Interviewer: One tyrosine on a helix of the target has three antibody side chains pressed against it. The target is an MIT domain-containing protein from Asticcacaulis: MVDQAVNAYNEGIDAEENGRYADACSRYRYAADRFESAIYSLVGQPMQTEEQREGVKAYAEHLQENVDSAKANAREVCGKS

The starting binder is an antibody Fv, with heavy (HC) and light (LC) chains each numbered sequentially: VH: QVQLVQSGAEVKKPGSSVKVSCKASGGIDSYSRISWVRQAPGQGLEWMGWILPIAGLTNYAQKFQGRVIITADESSNTAYMELNSLKSEDTAVYYCAKGEEQKDKNGPPLLNDFLAIWGQGTMVTVSS VL: DIVLTQTPLSLPVSLGDQASISCRSSQSLLESEDSTYLHWYLQKPGQSPKLLIYKASKRASGVPDRFSGSGSGTDFTLKISRVEAEDLGVYFCSQNYDSDSLTFGAGTKLELK

What surrounds that tyrosine?

Designer: Target Tyr59 meets HC Tyr31, Leu52 and Ile54. Nearby, CDR-H3 stretches across Tyr9 and Asn10, while the LC approaches Asp3, Asn7 and Asp14. Nothing here is measured: every structure and every effect on binding is computed.

Interviewer: I'll mark binder residues HC or LC and leave target residues bare, comparing each mutant with the incumbent, the best design so far. HC Tyr31 rests on Tyr59 and His62; LC Glu31 grazes Gln4, Asn7, Arg27 and Tyr30. Is binding impaired by HC Tyr31His with LC Glu31Asp?

Designer: Yes, it's predicted to be, and no reliable pose emerges. Both side chains shrink, perhaps losing reach, but either could be responsible.

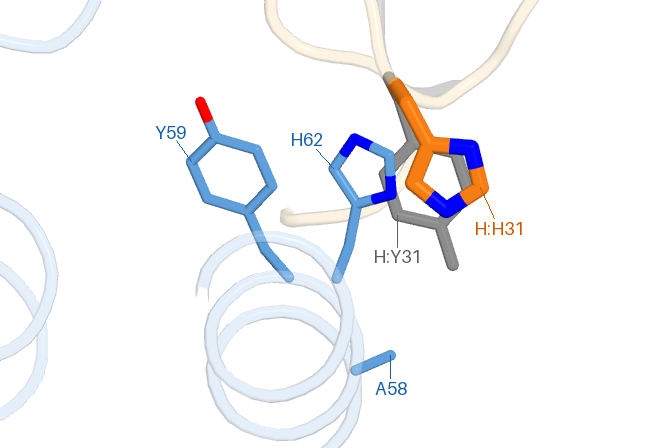
HC Tyr31His beside Tyr59 and His62, with the old side chain gray, the new one orange and target residues blue. Each close-up shows one of several predicted models, with close polar atoms joined by dashes; some don't hold up in repeat predictions, and the text doesn't count them.

Interviewer: HC Lys103 brushes Ile13, and LC Tyr37 lies against Asn7. How do HC Lys103Tyr and LC Tyr37Thr alter the interaction?

Designer: The predicted interaction is diminished, and the placement is uncertain. Threonine may be too short to cover Asn7, or the new ring may fit poorly.

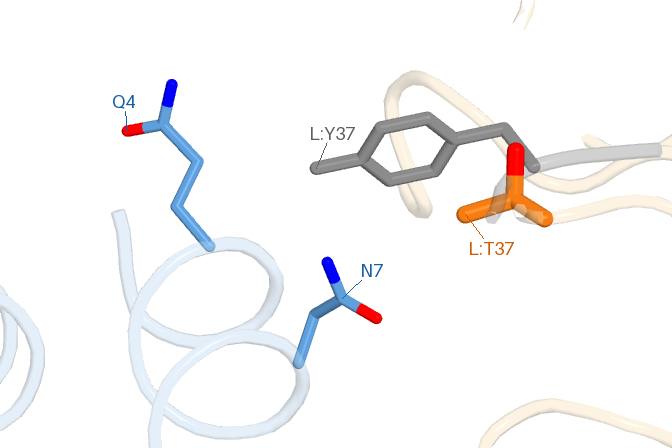
LC Tyr37Thr near Gln4 and Asn7.

Interviewer: HC Asp113 sits near the like-charged Asp3, LC Asp34 skims Glu11, and LC Tyr37 covers Asn7. How does a mutant with HC Asp113Ser, LC Asp34Leu and LC Tyr37Gln fare?

Designer: About equally, by prediction, so the incumbent stays. The serine hydrogen-bonds to Asp3, the leucine meets Arg27, and the glutamine packs against Asn7 and hydrogen-bonds to it. These favorable-looking contacts bring no net gain.

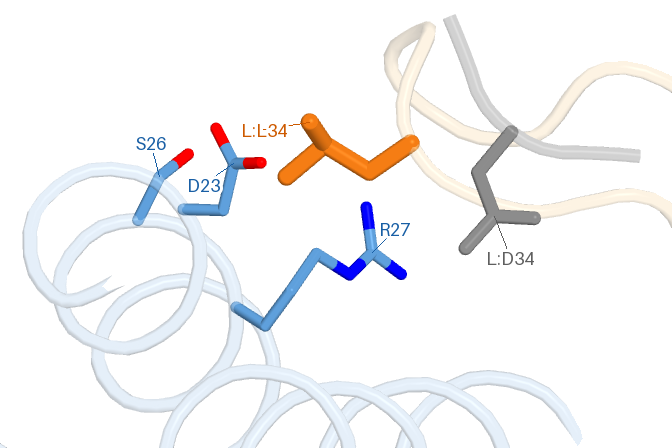
LC Asp34Leu near Arg27, with the old binder laid onto the new pose.

Interviewer: HC Leu52 leans on Tyr59, and HC Asn106 touches and hydrogen-bonds to Asn73. Do HC Leu52Asp and HC Asn106Tyr impair binding?

Designer: Yes, severely in the prediction, with no trustworthy pose. Burying a charge against an aromatic ring is probably costly, though a bulky tyrosine replacing a small hydrogen-bonding group could also hurt.

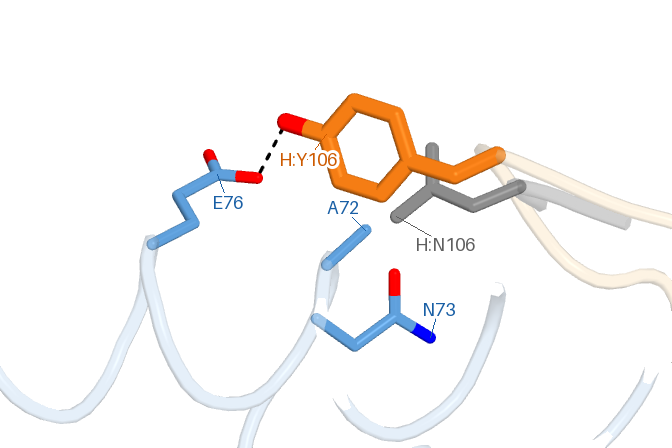
HC Asn106Tyr near Ala72, Asn73 and Glu76.

Interviewer: HC Leu111 grazes Val6, LC Thr36 grazes Asn7, and LC Tyr37 packs there. What do HC Leu111Arg, LC Thr36Pro and LC Tyr37Arg do to the interaction?

Designer: They leave it roughly unaltered in the model. HC Arg111 hydrogen-bonds to His62, LC Arg37 lies against Asp3 and Gln4, and the proline makes no lasting contact. HC Asn106 and Leu110 lose their packing on Asn73 and Asn66, respectively, possibly offsetting the gains.

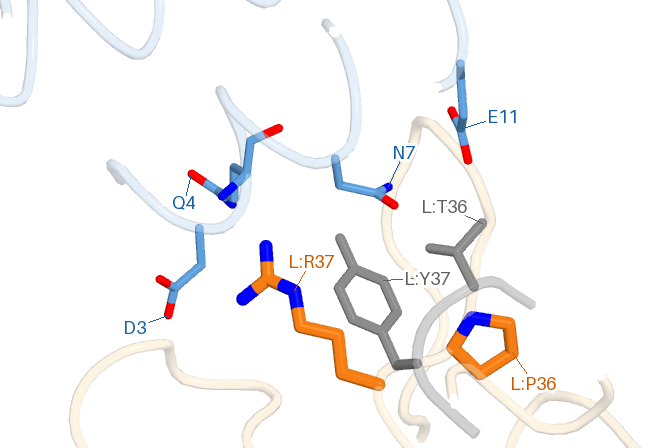
LC Tyr37Arg and LC Thr36Pro near Asp3, Gln4 and Asn7.

Interviewer: HC Leu52 contacts Tyr59, and HC Ala55 contacts Val56. How does HC Leu52Tyr with HC Ala55Gly compare?

Designer: It's predicted to fare worse, without a dependable pose. The ring may crowd Tyr59, while glycine removes a packing methyl group and could loosen the loop.

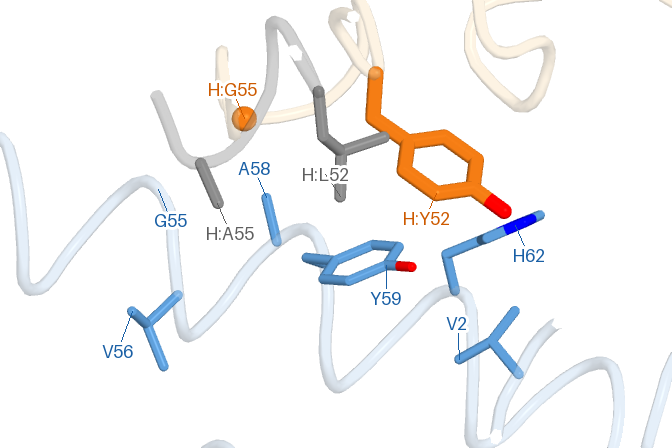
HC Leu52Tyr and HC Ala55Gly near Val56 and Tyr59.

Interviewer: HC Ile54 spans Gly55, Ala58 and Tyr59, and LC Tyr37 still covers Asn7. Is binding impaired by HC Ile54Tyr and LC Tyr37Leu?

Designer: No, predicted binding is preserved, and the incumbent stands. The new tyrosine packs only on Ala58, and the leucine on Gln4 and Asn7. HC Leu57 reaches Tyr59 as HC Tyr31 leaves it, and LC Asn96 hydrogen-bonds to Asp3. Contacts seem to be traded evenly.

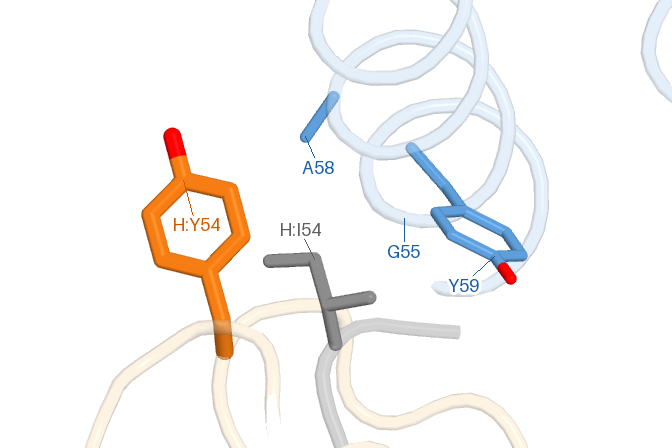
HC Ile54Tyr beside Gly55, Ala58 and Tyr59.

Interviewer: HC Asp104 packs against Tyr9 and hydrogen-bonds to it; HC Leu110 touches Tyr9 and Asn66. How do HC Asp104Pro and HC Leu110Asn change the interaction?

Designer: The modelled interaction is essentially unchanged. Proline keeps the Tyr9 packing, while asparagine touches Val6 and hydrogen-bonds to His62 and Asn66. LC Glu31 gains a bond to Gln4, and HC Asn106 loses its Asn73 packing. Polar contacts may be compensating for lost hydrophobic ones.

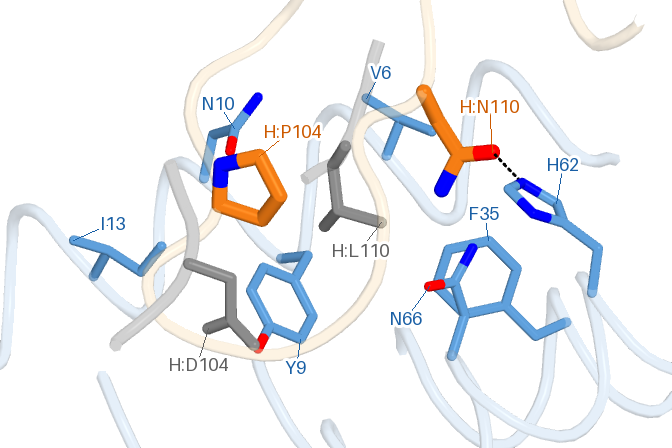
HC Leu110Asn and HC Asp104Pro near Val6, Tyr9, His62 and Asn66.

Interviewer: HC Leu52 sits on Tyr59, and HC Pro108 on Glu65. How does HC Leu52Phe plus HC Pro108Lys fare?

Designer: Far worse in the prediction, with no credible pose. Aspartate, tyrosine and phenylalanine at HC 52 all accompany losses, suggesting that leucine's shape matters. Each has a companion mutation, however, and losing proline could unsettle CDR-H3.

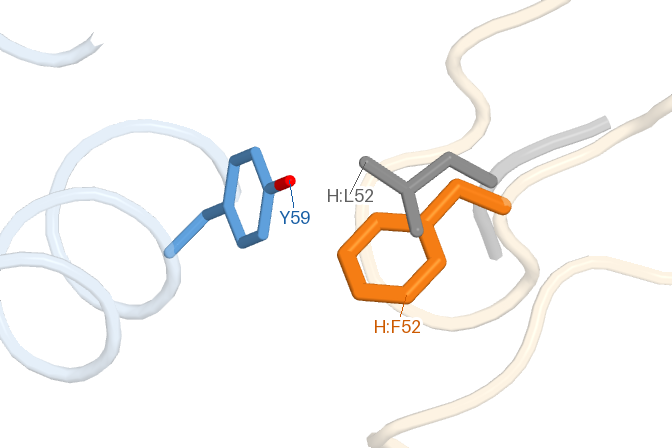
HC Leu52Phe beside Tyr59, with the mutant laid onto the earlier design's pose.

Interviewer: HC Asp104 bonds to Tyr9, and HC Asp113 faces Asp3. Do HC Asp104Thr and HC Asp113Ser impair binding?

Designer: Not at all; predicted binding is enhanced, and this becomes the incumbent. Threonine packs on Tyr9 without the hydrogen bond, and serine bonds to Asp3, though packing on Asn73 and Asn66 is lost. Shedding two negative charges plausibly suits this acidic surface. The serine also appears in an earlier tie, so I can't credit it alone.

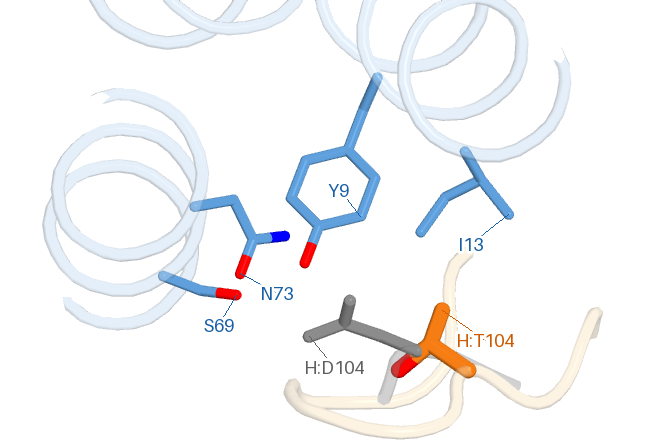
HC Asp104Thr near Tyr9, Ile13, Ser69 and Asn73.

Interviewer: In that incumbent, HC Leu111 grazes Val6, while LC Glu31 forms a salt bridge with Arg27 and packs and hydrogen-bonds with Tyr30. What is the effect of HC Leu111Pro and LC Glu31Gln?

Designer: The computed interaction is enhanced, and both are carried forward. Proline still just brushes Val6, and glutamine only skims Gln4 and Tyr30. LC Glu33 now meets Arg27, and HC Ser113 loses its Asp3 bond. The contacts don't explain the gain; proline might stiffen the loop usefully.

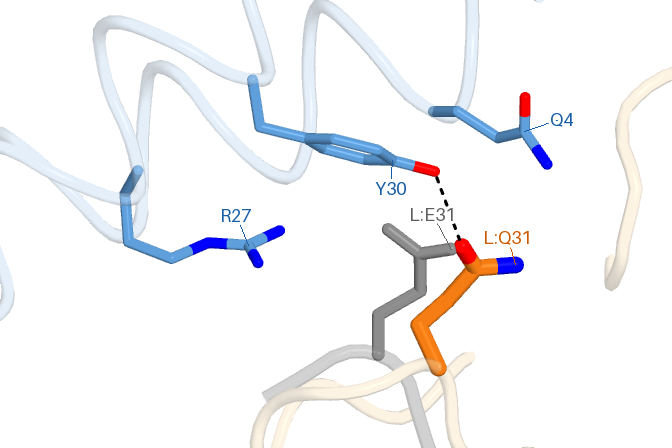
LC Glu31Gln near Gln4, Arg27 and Tyr30.

Interviewer: HC Ser113 now only brushes Asp3, and LC Lys58 pairs with Asp14. How do HC Ser113Gly and LC Lys58Asp fare against the incumbent?

Designer: About equally in the model, so neither is kept. Glycine stays marginal, and aspartate has no stable partner. HC Asn112 loses its Asn10 bond, but HC Leu110 gains Phe35 and Asn66, and LC Tyr37 gains Gln4. That packing may make up for the lost salt bridge.

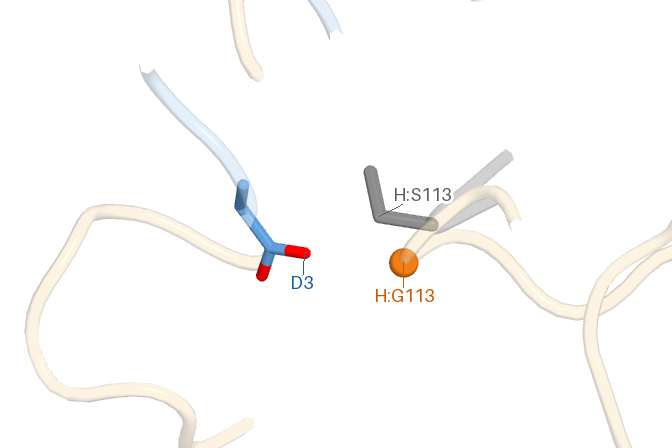
HC Ser113Gly beside Asp3.

Interviewer: HC Ile54 lies on Ala58 and Tyr59, HC Gln102 lies on Asn10, and LC Asp100 has no steady partner. Is binding impaired by HC Ile54Val, HC Gln102Arg and LC Asp100Asn?

Designer: No, it's predicted to improve, and all three enter the incumbent. Arginine hydrogen-bonds to the Asn10 backbone, packs along Ile13 and forms salt bridges with Asp14 and Glu17. Valine keeps Tyr59, asparagine stays unengaged, and HC Ala55 and Ser113 gain packing on Gly55 and Asp3, respectively. A long, positive side chain reaching two acids is an attractive explanation, but no mutant isolates it.

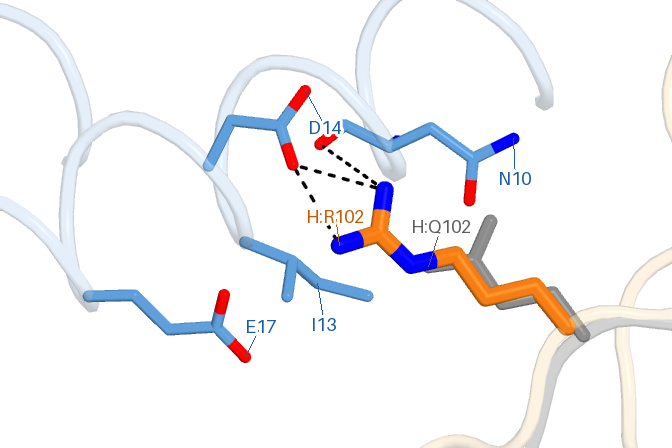
HC Gln102Arg near Asn10, Ile13, Asp14 and Glu17.

Interviewer: HC Ala55 touches Gly55 and Val56, LC Asp34 has no regular contact, and LC Ser99 skims Asp3. How do HC Ala55Leu, LC Asp34Leu and LC Ser99Glu alter the interaction?

Designer: They leave the predicted interaction much the same, and are dropped. HC Leu55 adds Leu42 and Tyr59, LC Leu34 finds no partner, and LC Lys58 gains a salt bridge with Glu11. The glutamate presses against Asp3, where repulsion may cancel the added packing.

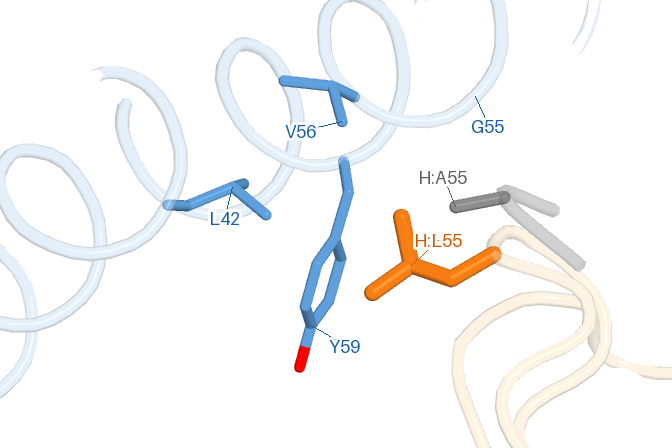
HC Ala55Leu near Leu42, Gly55, Val56 and Tyr59.

Interviewer: HC Pro108 rests on His62 and Glu65; LC Lys55 hydrogen-bonds to Asn7 and pairs with Glu11. How does HC Pro108Ile with LC Lys55Arg fare?

Designer: Worse, by prediction. Isoleucine keeps only Glu65, and the new arginine moves to the Asn7 backbone and Asp14. HC Arg102 loses Asp14, Ile13 and its backbone bond, though it bonds to Asn10 another way, and HC Thr104 and Lys105 add contacts. The arginines may compete for Asp14, or the loop may need its proline.

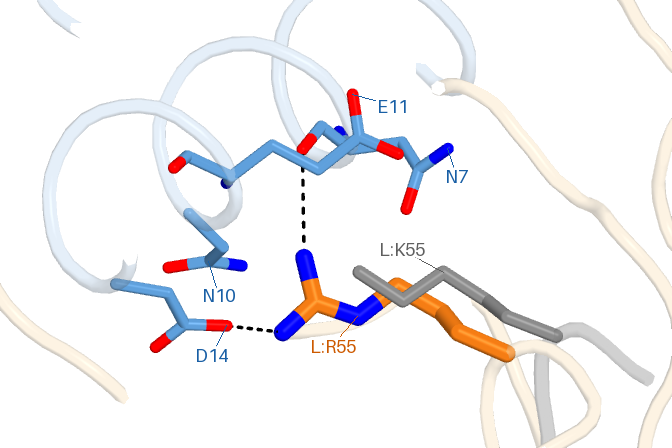
LC Lys55Arg near Asn7, Glu11 and Asp14.

Interviewer: HC Pro109, LC Ala56 and LC Asp98 all lack steady target contacts. Is binding impaired by HC Pro109Val, LC Ala56Val and LC Asp98Ser?

Designer: Yes, in the model it is. HC Val109 reaches Tyr9, while the LC replacements stay unengaged. HC Leu110 trades Tyr9 for His62, HC Asn106 loses its Ser69 packing, and HC Asn112 loses its bond to Asn10, which HC Arg102 now packs against. The proline may have shaped the loop for its neighbors.

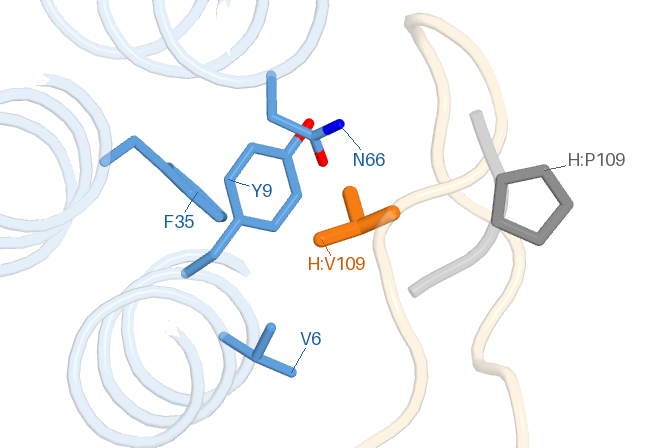
HC Pro109Val near Val6, Tyr9, Phe35 and Asn66.

Interviewer: Which design is best overall?

Designer: The one carrying HC Ile54Val, Gln102Arg, Asp104Thr, Leu111Pro and Asp113Ser, with LC Glu31Gln and Asp100Asn. It's predicted to bind far better than the start, with a confidently modelled interface: VH: QVQLVQSGAEVKKPGSSVKVSCKASGGIDSYSRISWVRQAPGQGLEWMGWILPVAGLTNYAQKFQGRVIITADESSNTAYMELNSLKSEDTAVYYCAKGEERKTKNGPPLPNSFLAIWGQGTMVTVSS VL: DIVLTQTPLSLPVSLGDQASISCRSSQSLLQSEDSTYLHWYLQKPGQSPKLLIYKASKRASGVPDRFSGSGSGTDFTLKISRVEAEDLGVYFCSQNYDSNSLTFGAGTKLELK

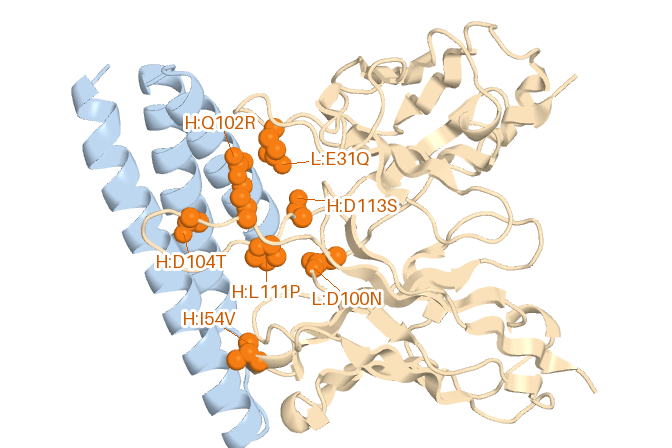
The final complex, with the target pale blue, the binder pale orange and side chains that differ from the start as orange spheres.

Interviewer: What does this target want from a binder?

Designer: The predictions favor positive side chains facing its acids: HC Arg102 at Asp14 and Glu17, HC Lys105 at Glu16 and Glu76, HC Arg33 at Asp3, and LC Lys55 at Glu11. LC Lys58, at Asp14, appears more expendable.

They favor nonpolar packing around Tyr59, from HC Tyr31, Leu52 and Val54, and uncharged side chains against Tyr9, from HC Thr104 and Leu110. Small amides supply hydrogen bonds: HC Asn106 to Tyr9, Ser69 and Asn73, and HC Asn112 to Asn10. LC 37 accommodates several side chains.

They argue against acids beside Asp3, aspartate or aromatic rings at HC 52, and replacing HC Pro108 or Pro109. Since every mutant combines mutations, each preference remains an inference.